# Mutating a nanobody against a MarR family regulator

The binder covers a mixed surface on its target, a MarR family winged helix-turn-helix transcriptional regulator from Akkermansia muciniphila. Helices and strands present aromatic side chains near lysines, alongside a loop rich in arginine.

Target sequence: MSKESVNIHVNNYCQLRDKQYAVYTEYARKHGLTTKELFILDIIYFAQDGCTQAGICERLSATKQTVSAAIKKFWKLGYLSFEESKTDRRIRLIRFTAAGKEYVERIIPLPRRRKTTPWRN

Starting nanobody, the first lead: DVQLVESGGGSVQAGGSLRLSCAASGRTFDTVDMAWFRQAPGKEREFVVAINLRTGSTSYADSVKGRFTISVDNAKDTVYLQMNSLKPEDTAVYYCAAVTVSADNYDDAEYWGLGTQVTVSS

Predicted structure:
């Protein structure tokens, strides 16, 4: 494989990645969300045992400030609750309220909501 | 900013009762829980109890469960800790803490009071 052929392949991959991100960004904007906010909601929705902000930060490679701002926004809207962890009662796990679950289910498409496996199979 | 002032500490004989108060001022809408911690001399700060301000759900440390009761008067922005059947082991400085949406752990509370001393004599 020539160097030119390898460079073309790498460029095509980067363009596909950028297009996918743009689709998510446009979808988030239609729902009045930033792309990070959309991804944070998705993580919370599929976290069967709840999640921490530190876990969200790690998964998205996002700052604490970015994640905390999103959590504060959704808390103000009444969409989130905090529950103690079953394994460490000092840890507070983020979950959706009933209102939050209704809200996010209007955003997350039905095919993703019905799957029990990770987003990418 | 949130300011927390504890009161109601004092000396009591074992088996007695005390009621601690924590007056909170400047609480923001993003305060999720109020908590009590305690620290005996030479020991690490110990979680005692937390209460979720929206649901009233509580979480007690095993060492105080059944003896201590947390409550909230939202109209007065005050949290109470009723301590019954006190033991010498309960002797400590008791701290009130406000836990916001920013914390994953009760120990990471952003706002702390200066504490009130509780002394239980045998």
């Amino acid at each position: 494989m020539s160097k030119e052929s390898v460079n073309i392949h790498v460029n095509n991959y980067c363009q596909l990645r950028d297009k996918q991100y743009a689709v998510y960004t446009e979808y988030a904007r239609k729902h009045g969300l930033t792309t990070k906010e959309l991804f944070i909601l998705d993580i919370i929705y599929f976290a069967q045992d709840g999640c921490t902000q530190a876990g969200i930060c790690e998964r998205l490679s996002a700052t604490k400030q970015t994640v905390s701002a999103a959590i504060k926004k959704f808390w103000k809207l009444g969409y989130l609750s905090f529950e103690e962890s079953k394994t460490d009662r000092r840890i507070r796990l983020i979950r959706f309220t009933a209102a939050g679950k209704e809200y996010v289910e209007r955003i997350i498409p039905l095919p993703r909501r019905r799957k029990t496996t990770p987003w990418r199979n | 900013d949130v300011q927390l002032v504890e009161s109601g500490g004092g000396s009591v004989q074992a088996g007695g009762s005390l009621r601690l108060s924590c007056a909170a001022s400047g609480r923001t809408f993003d305060t999720v829980d109020m908590a009590w911690f305690r620290q005996a001399p030479g020991k690490e700060r110990e979680f005692v109890v937390a209460i979720n301000l929206r649901t009233g759900s509580t979480s007690y440390a095993d060492s105080v469960k059944g003896r201590f009761t947390i409550s909230v008067d939202n109209a007065k922005d005050t949290v109470y800790l009723q301590m019954n059947s006190l033991k010498p082991e309960d002797t400590a400085v008791y701290y009130c803490a406000a836990v916001t949406v920013s914390a994953d752990n009760y120990d990471d509370a952003e706002y702390w009071g200066l504490g009130t001393q509780v002394t239980v004599s045998s």

Every structure and binding outcome here comes from computation rather than measurement. Numbering is sequential along each chain and follows no antibody scheme. Residues belong to the binder unless marked as the target's.

1. How would binding shift if the binder took on F29W and V99K? It would likely weaken sharply. F29 in CDR1 only grazes target W75 and K76, while V99 in CDR3 rests against target R92. The variant cannot be placed reliably. Lysine might repel that arginine, but the larger ring at 29 could also contribute.

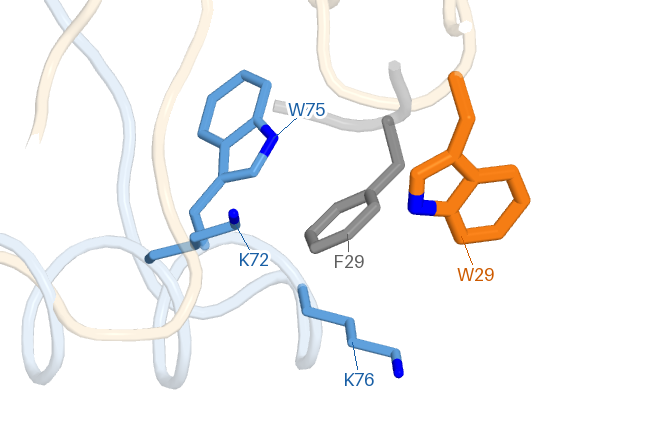
F29W laid onto the earlier pose near target K72, W75 and K76, with the old side chain gray, the new one orange and target residues blue. Throughout, dashed lines are the polar contacts of just the one model drawn; the text goes by what most predictions agree on, which may be fewer bonds.

2. Do T100Y and V101N make a better or a worse binder? A much worse one, by prediction. In CDR3, the T100 backbone hydrogen-bonds to target R92, and V101 nestles against target K72, W75 and F82. The variant's pose is uncertain. Polar asparagine plausibly suits this aromatic patch poorly, though neither mutation is tested alone.

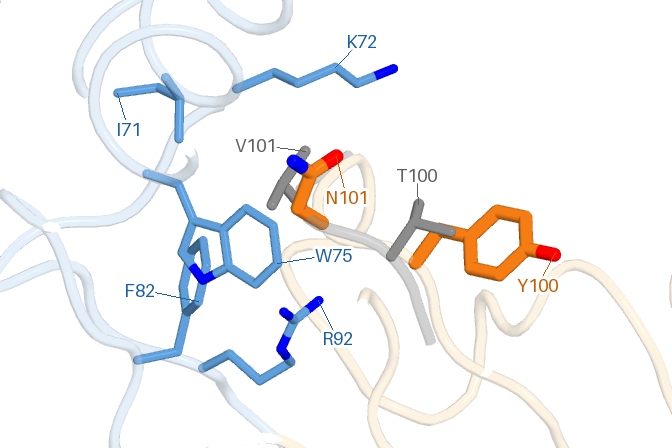
V101N and T100Y with target I71, K72, W75, F82 and R92.

3. What would you expect from Y106L? Expect much weaker binding. Y106 in CDR3 lies against target R90 and R92 and shares a backbone hydrogen bond with the former. Aromatic rings often pair well with arginine, but with no dependable model of this variant, the cause of the loss stays open.

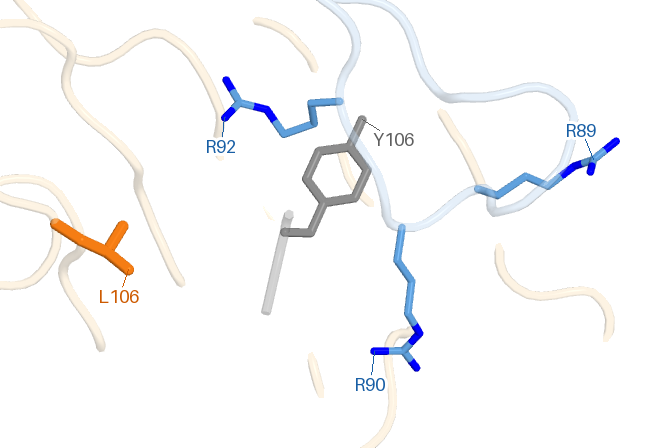
Y106L laid onto the earlier pose, with target R89, R90 and R92.

4. Does N105R enhance affinity over the current lead? Yes, predicted affinity rises, and this variant becomes the current lead. N105 in CDR3 leans on target R90. Arginine keeps that contact and adds a salt bridge to target D88, which apparently outweighs having two positive charges close together. Elsewhere, V101 gains contact with target I71, and framework F47 loses contact with target R90.

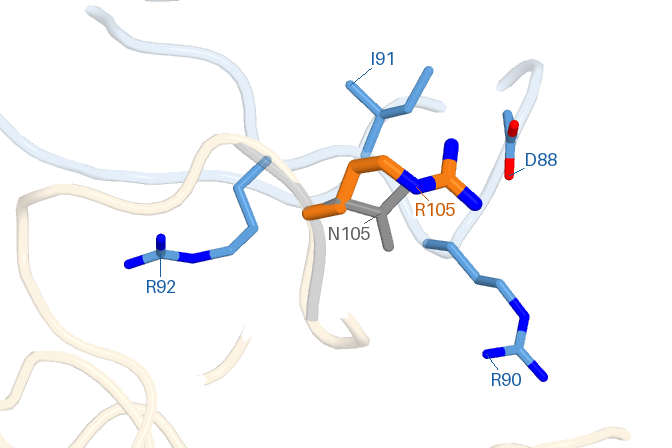
N105R with target D88, R90, I91 and R92.

5. Does the A103Y variant bind less or more avidly than the current lead? Less avidly, as modelled. This CDR3 position bonds to target R92 through its backbone either way, and the ring finds no partner. R105 stops packing against target R90, so the added bulk may disturb the loop, despite new contacts elsewhere.

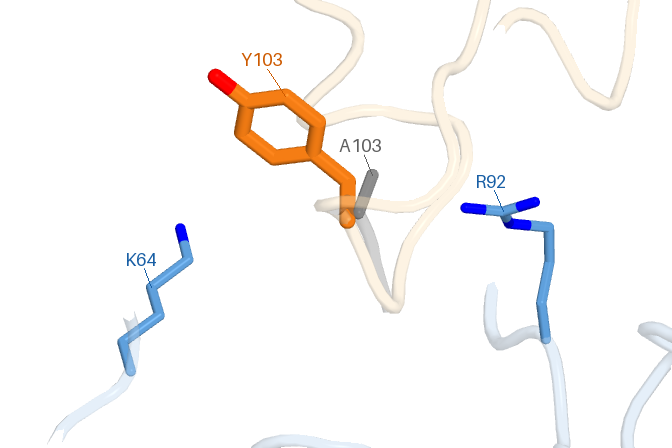
A103Y with target K64 and R92.

6. How would binding shift with D104N? It would probably fall steeply. D104 in CDR3 fits against target T52 and Q53 and hydrogen-bonds to the backbone of target Q53 and A54. Asparagine keeps the bond to target A54 and a backbone pairing with target R92, but loses the rest. A negative carboxylate likely suits this helix start, where backbone NH groups lie exposed, better than a neutral amide.

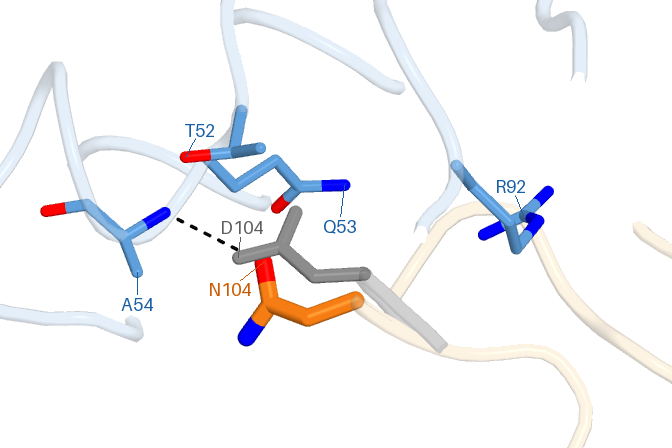
D104N with target T52, Q53, A54 and R92.

7. Is the binder better or worse with S59G and R105F? It is predicted to be far worse. The mutations remove the hydrogen bond from S59 in CDR2 to target E84 and the salt bridge from R105 to target D88. No trustworthy pose emerges, and either loss could matter.

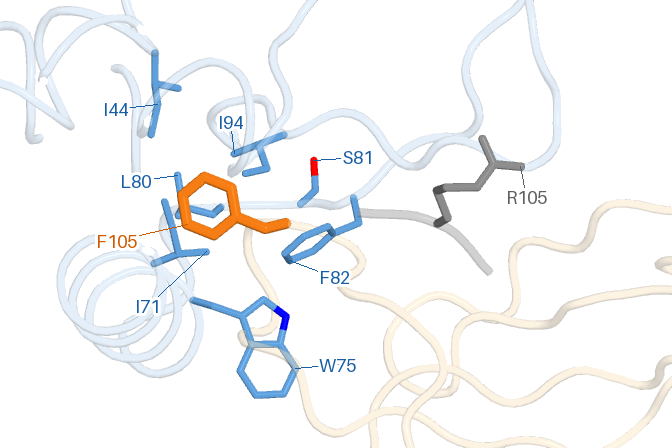
R105F laid onto the earlier pose, with target residues including I71, W75, L80 and F82.

8. What should happen if T31L and D104Q are applied? Expect weaker binding. Position 31 in CDR1 only brushes target W75 before and after. Glutamine at 104 preserves the hydrogen bonds but no longer packs against target Q53, and D30 loses its packing with target K72. The missing charge and extra length at 104 are plausible causes, although T31L cannot be excluded.

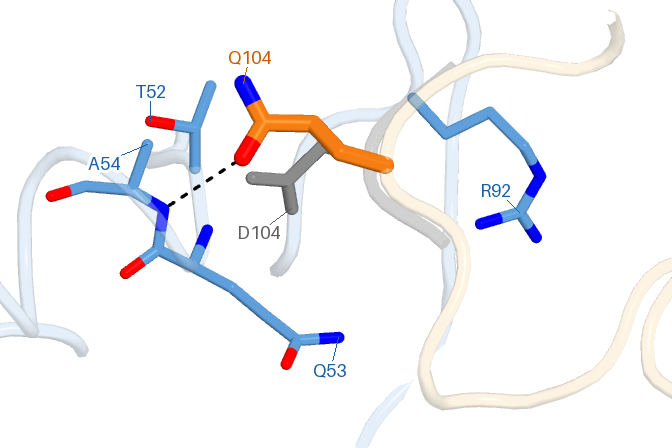
D104Q with target T52, Q53, A54 and R92.

9. Does R105Y show enhanced affinity over the current lead? No, computed affinity is diminished. Tyrosine lies against target R90 and I91 and removes the like-charge pairing, but forfeits the salt bridge to target D88. V101 also loses contact with target I71. The bridge seems to be worth more than the ring's packing.

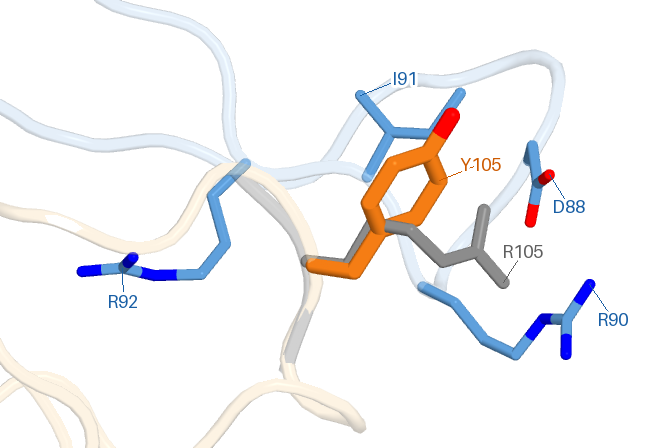
R105Y with target D88, R90, I91 and R92.

10. Would the S59D variant bind less or more avidly? Less avidly, by prediction. Serine hydrogen-bonds to target E84, whereas aspartate presses a negative charge against it. A new salt bridge to target R89 apparently fails to repay that repulsion.

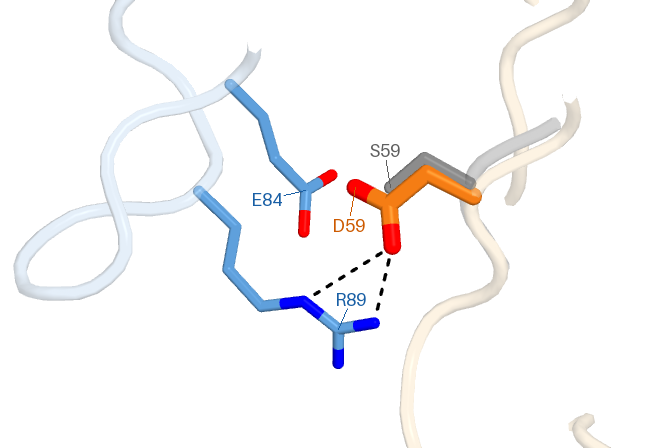
S59D with target E84 and R89.

11. How would binding respond to V99E and S102N? It would likely weaken greatly. In CDR3, V99 touches target R92, and S102 skims target Q53, K64 and S68. Glutamate could in principle pair with the arginine, but the variant has no credible placement, so the contacts leave this result unexplained.

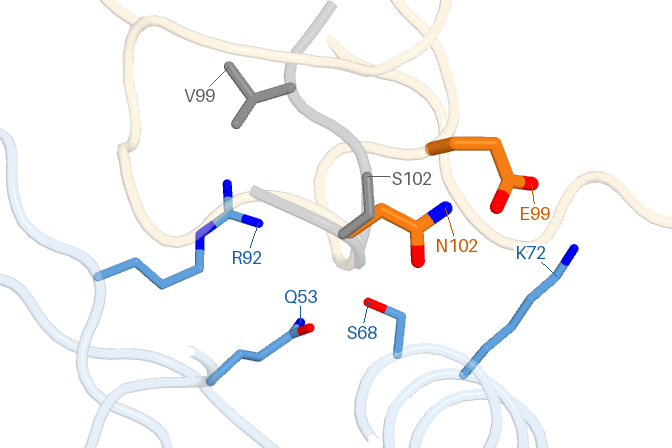
S102N and V99E with target Q53, S68, K72 and R92.

12. Does F29L make a better or a worse binder? Neither; predicted binding stays comparable, and the mutation is not kept. Phenylalanine and leucine both make only glancing contact with target W75, which suggests the ring contributes little here.

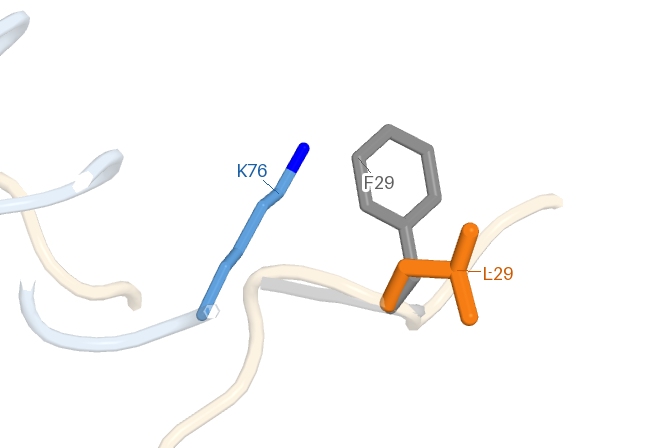
F29L with target K76.

13. What would you expect of D104Y? Expect far weaker binding. Tyrosine lies against target Q53, A54 and K64 but makes none of aspartate's hydrogen bonds. The salt bridges from D33 to target R92 and from R105 to target D88 also vanish, as does the V101 backbone bond to target Q53. Although other contacts form, the large ring appears to unseat the loop.

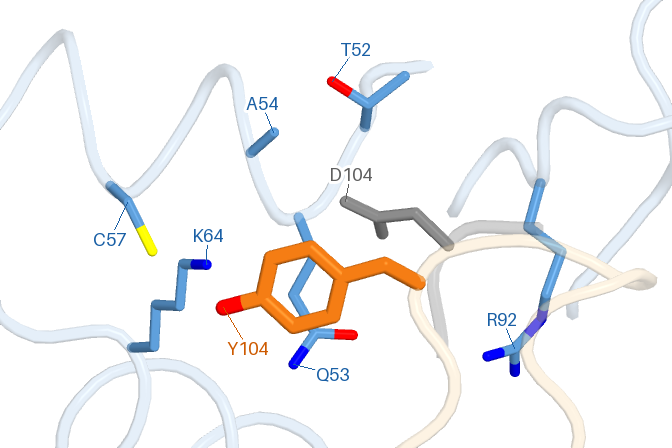
D104Y with target residues including T52, Q53, A54, K64 and R92.

14. Is affinity enhanced by S59I? No, modelled affinity is comparable, and the current lead keeps serine. Isoleucine trades the hydrogen bond to target E84 for packing against the same residue, so that bond seems replaceable.

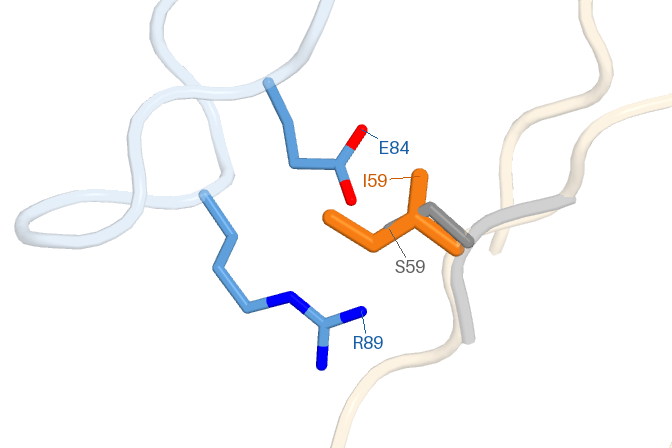
S59I with target E84 and R89.

15. With S59Y and Y106L, does the binder hold less or more avidly? More avidly, by prediction, and both mutations enter the current lead. Y59 gives up the bond to target E84 and rests on target R89. L106 loses contact with target R89 but keeps the backbone bond to target R90 and the packing against target R90 and R92. Elsewhere, F47 meets target R90 again, R105 reaches target I91 and the F29 backbone bonds to target W75, while Y60 and D62 release target R89. Y106L alone fares badly in step 3, so its effect seems to depend on Y59, R105 or both.

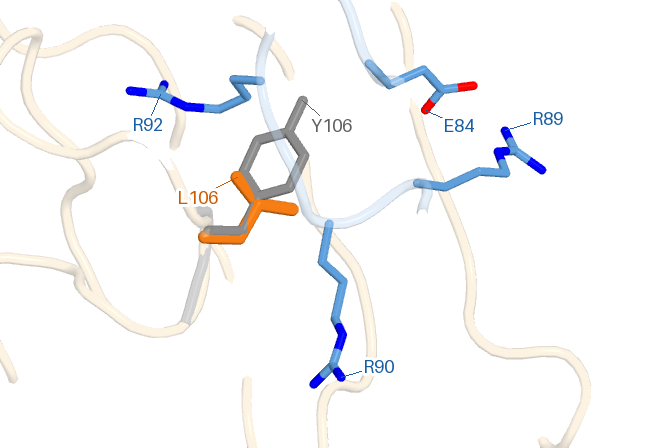
Y106L with target E84, R89, R90 and R92.

16. How would binding shift with F29D and D30L? It would probably strengthen, and both mutations are carried forward. In CDR1, D29 keeps the backbone bond to target W75 but sheds the ring's packing against target W75 and K76. L30 gives up a salt bridge to target K72 and lies along target K72 and K76. D107 gains packing against target R90, while R27 comes near the like charge of target K76. Leucine may suit the lysines' hydrocarbon stems while D29 keeps a negative charge nearby, but their effects cannot be separated.

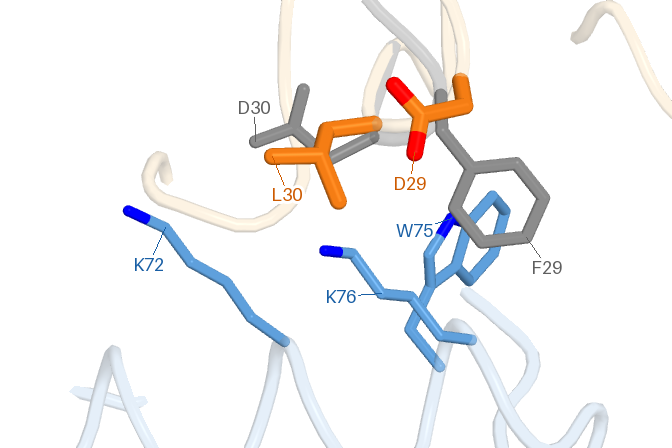
D30L and F29D with target K72, W75 and K76.

17. Do S102T and D104M yield a better or a worse binder? A far worse one, as computed. In the current lead, S102 hydrogen-bonds to target S68, and D104 to the backbone of target Q53 and A54. The variant's placement is unresolved. Methionine cannot reproduce the carboxylate's bonds, a likely cause, though threonine's extra methyl could also interfere.

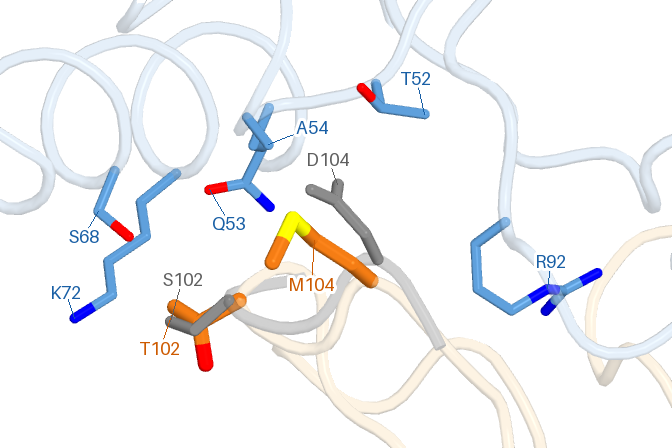
D104M and S102T with target T52, Q53, A54, S68, K72 and R92.

The best design is the lead from step 16. It carries F29D, D30L, S59Y, N105R and Y106L and is predicted to bind far better than the start, with a confidently modelled interface.

Final sequence: DVQLVESGGGSVQAGGSLRLSCAASGRTDLTVDMAWFRQAPGKEREFVVAINLRTGSTYYADSVKGRFTISVDNAKDTVYLQMNSLKPEDTAVYYCAAVTVSADRLDDAEYWGLGTQVTVSS

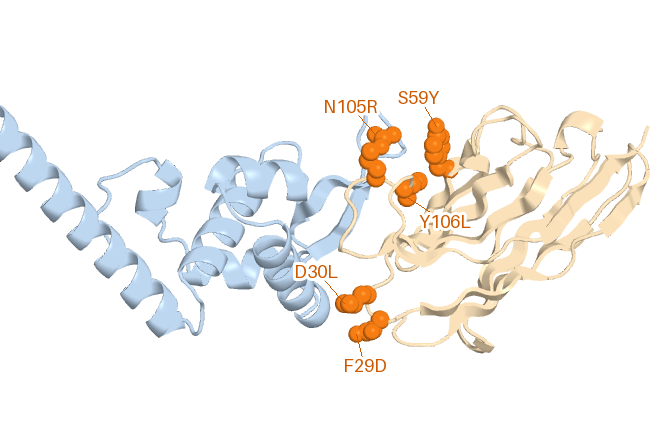
The whole final complex, with the target pale blue, the binder pale orange and side chains that differ from the start as orange spheres.

Against this target, the predictions favor an interface carried mainly by CDR3. The clearest preferences are aspartate at 104, for the backbone of target Q53 and A54, and arginine at 105, for target D88. The best design also keeps compact hydrophobic V32 and V101 on target W75 and F82, and acidic D33 and D107 opposite target R92 and R90, though none is tested alone.

Around that core, the predictions favor tyrosine at 59 together with leucine at 106 against the target's arginines, and aspartate at 29 together with leucine at 30 beside its lysines. They argue against replacing D104, even with an amide, and against tyrosine at 103 or 105, aspartate at 59, or leucine at 106 in the otherwise unchanged starting sequence. Charged residues at 99 and asparagine at 101 also look risky, although that evidence comes only from paired mutations.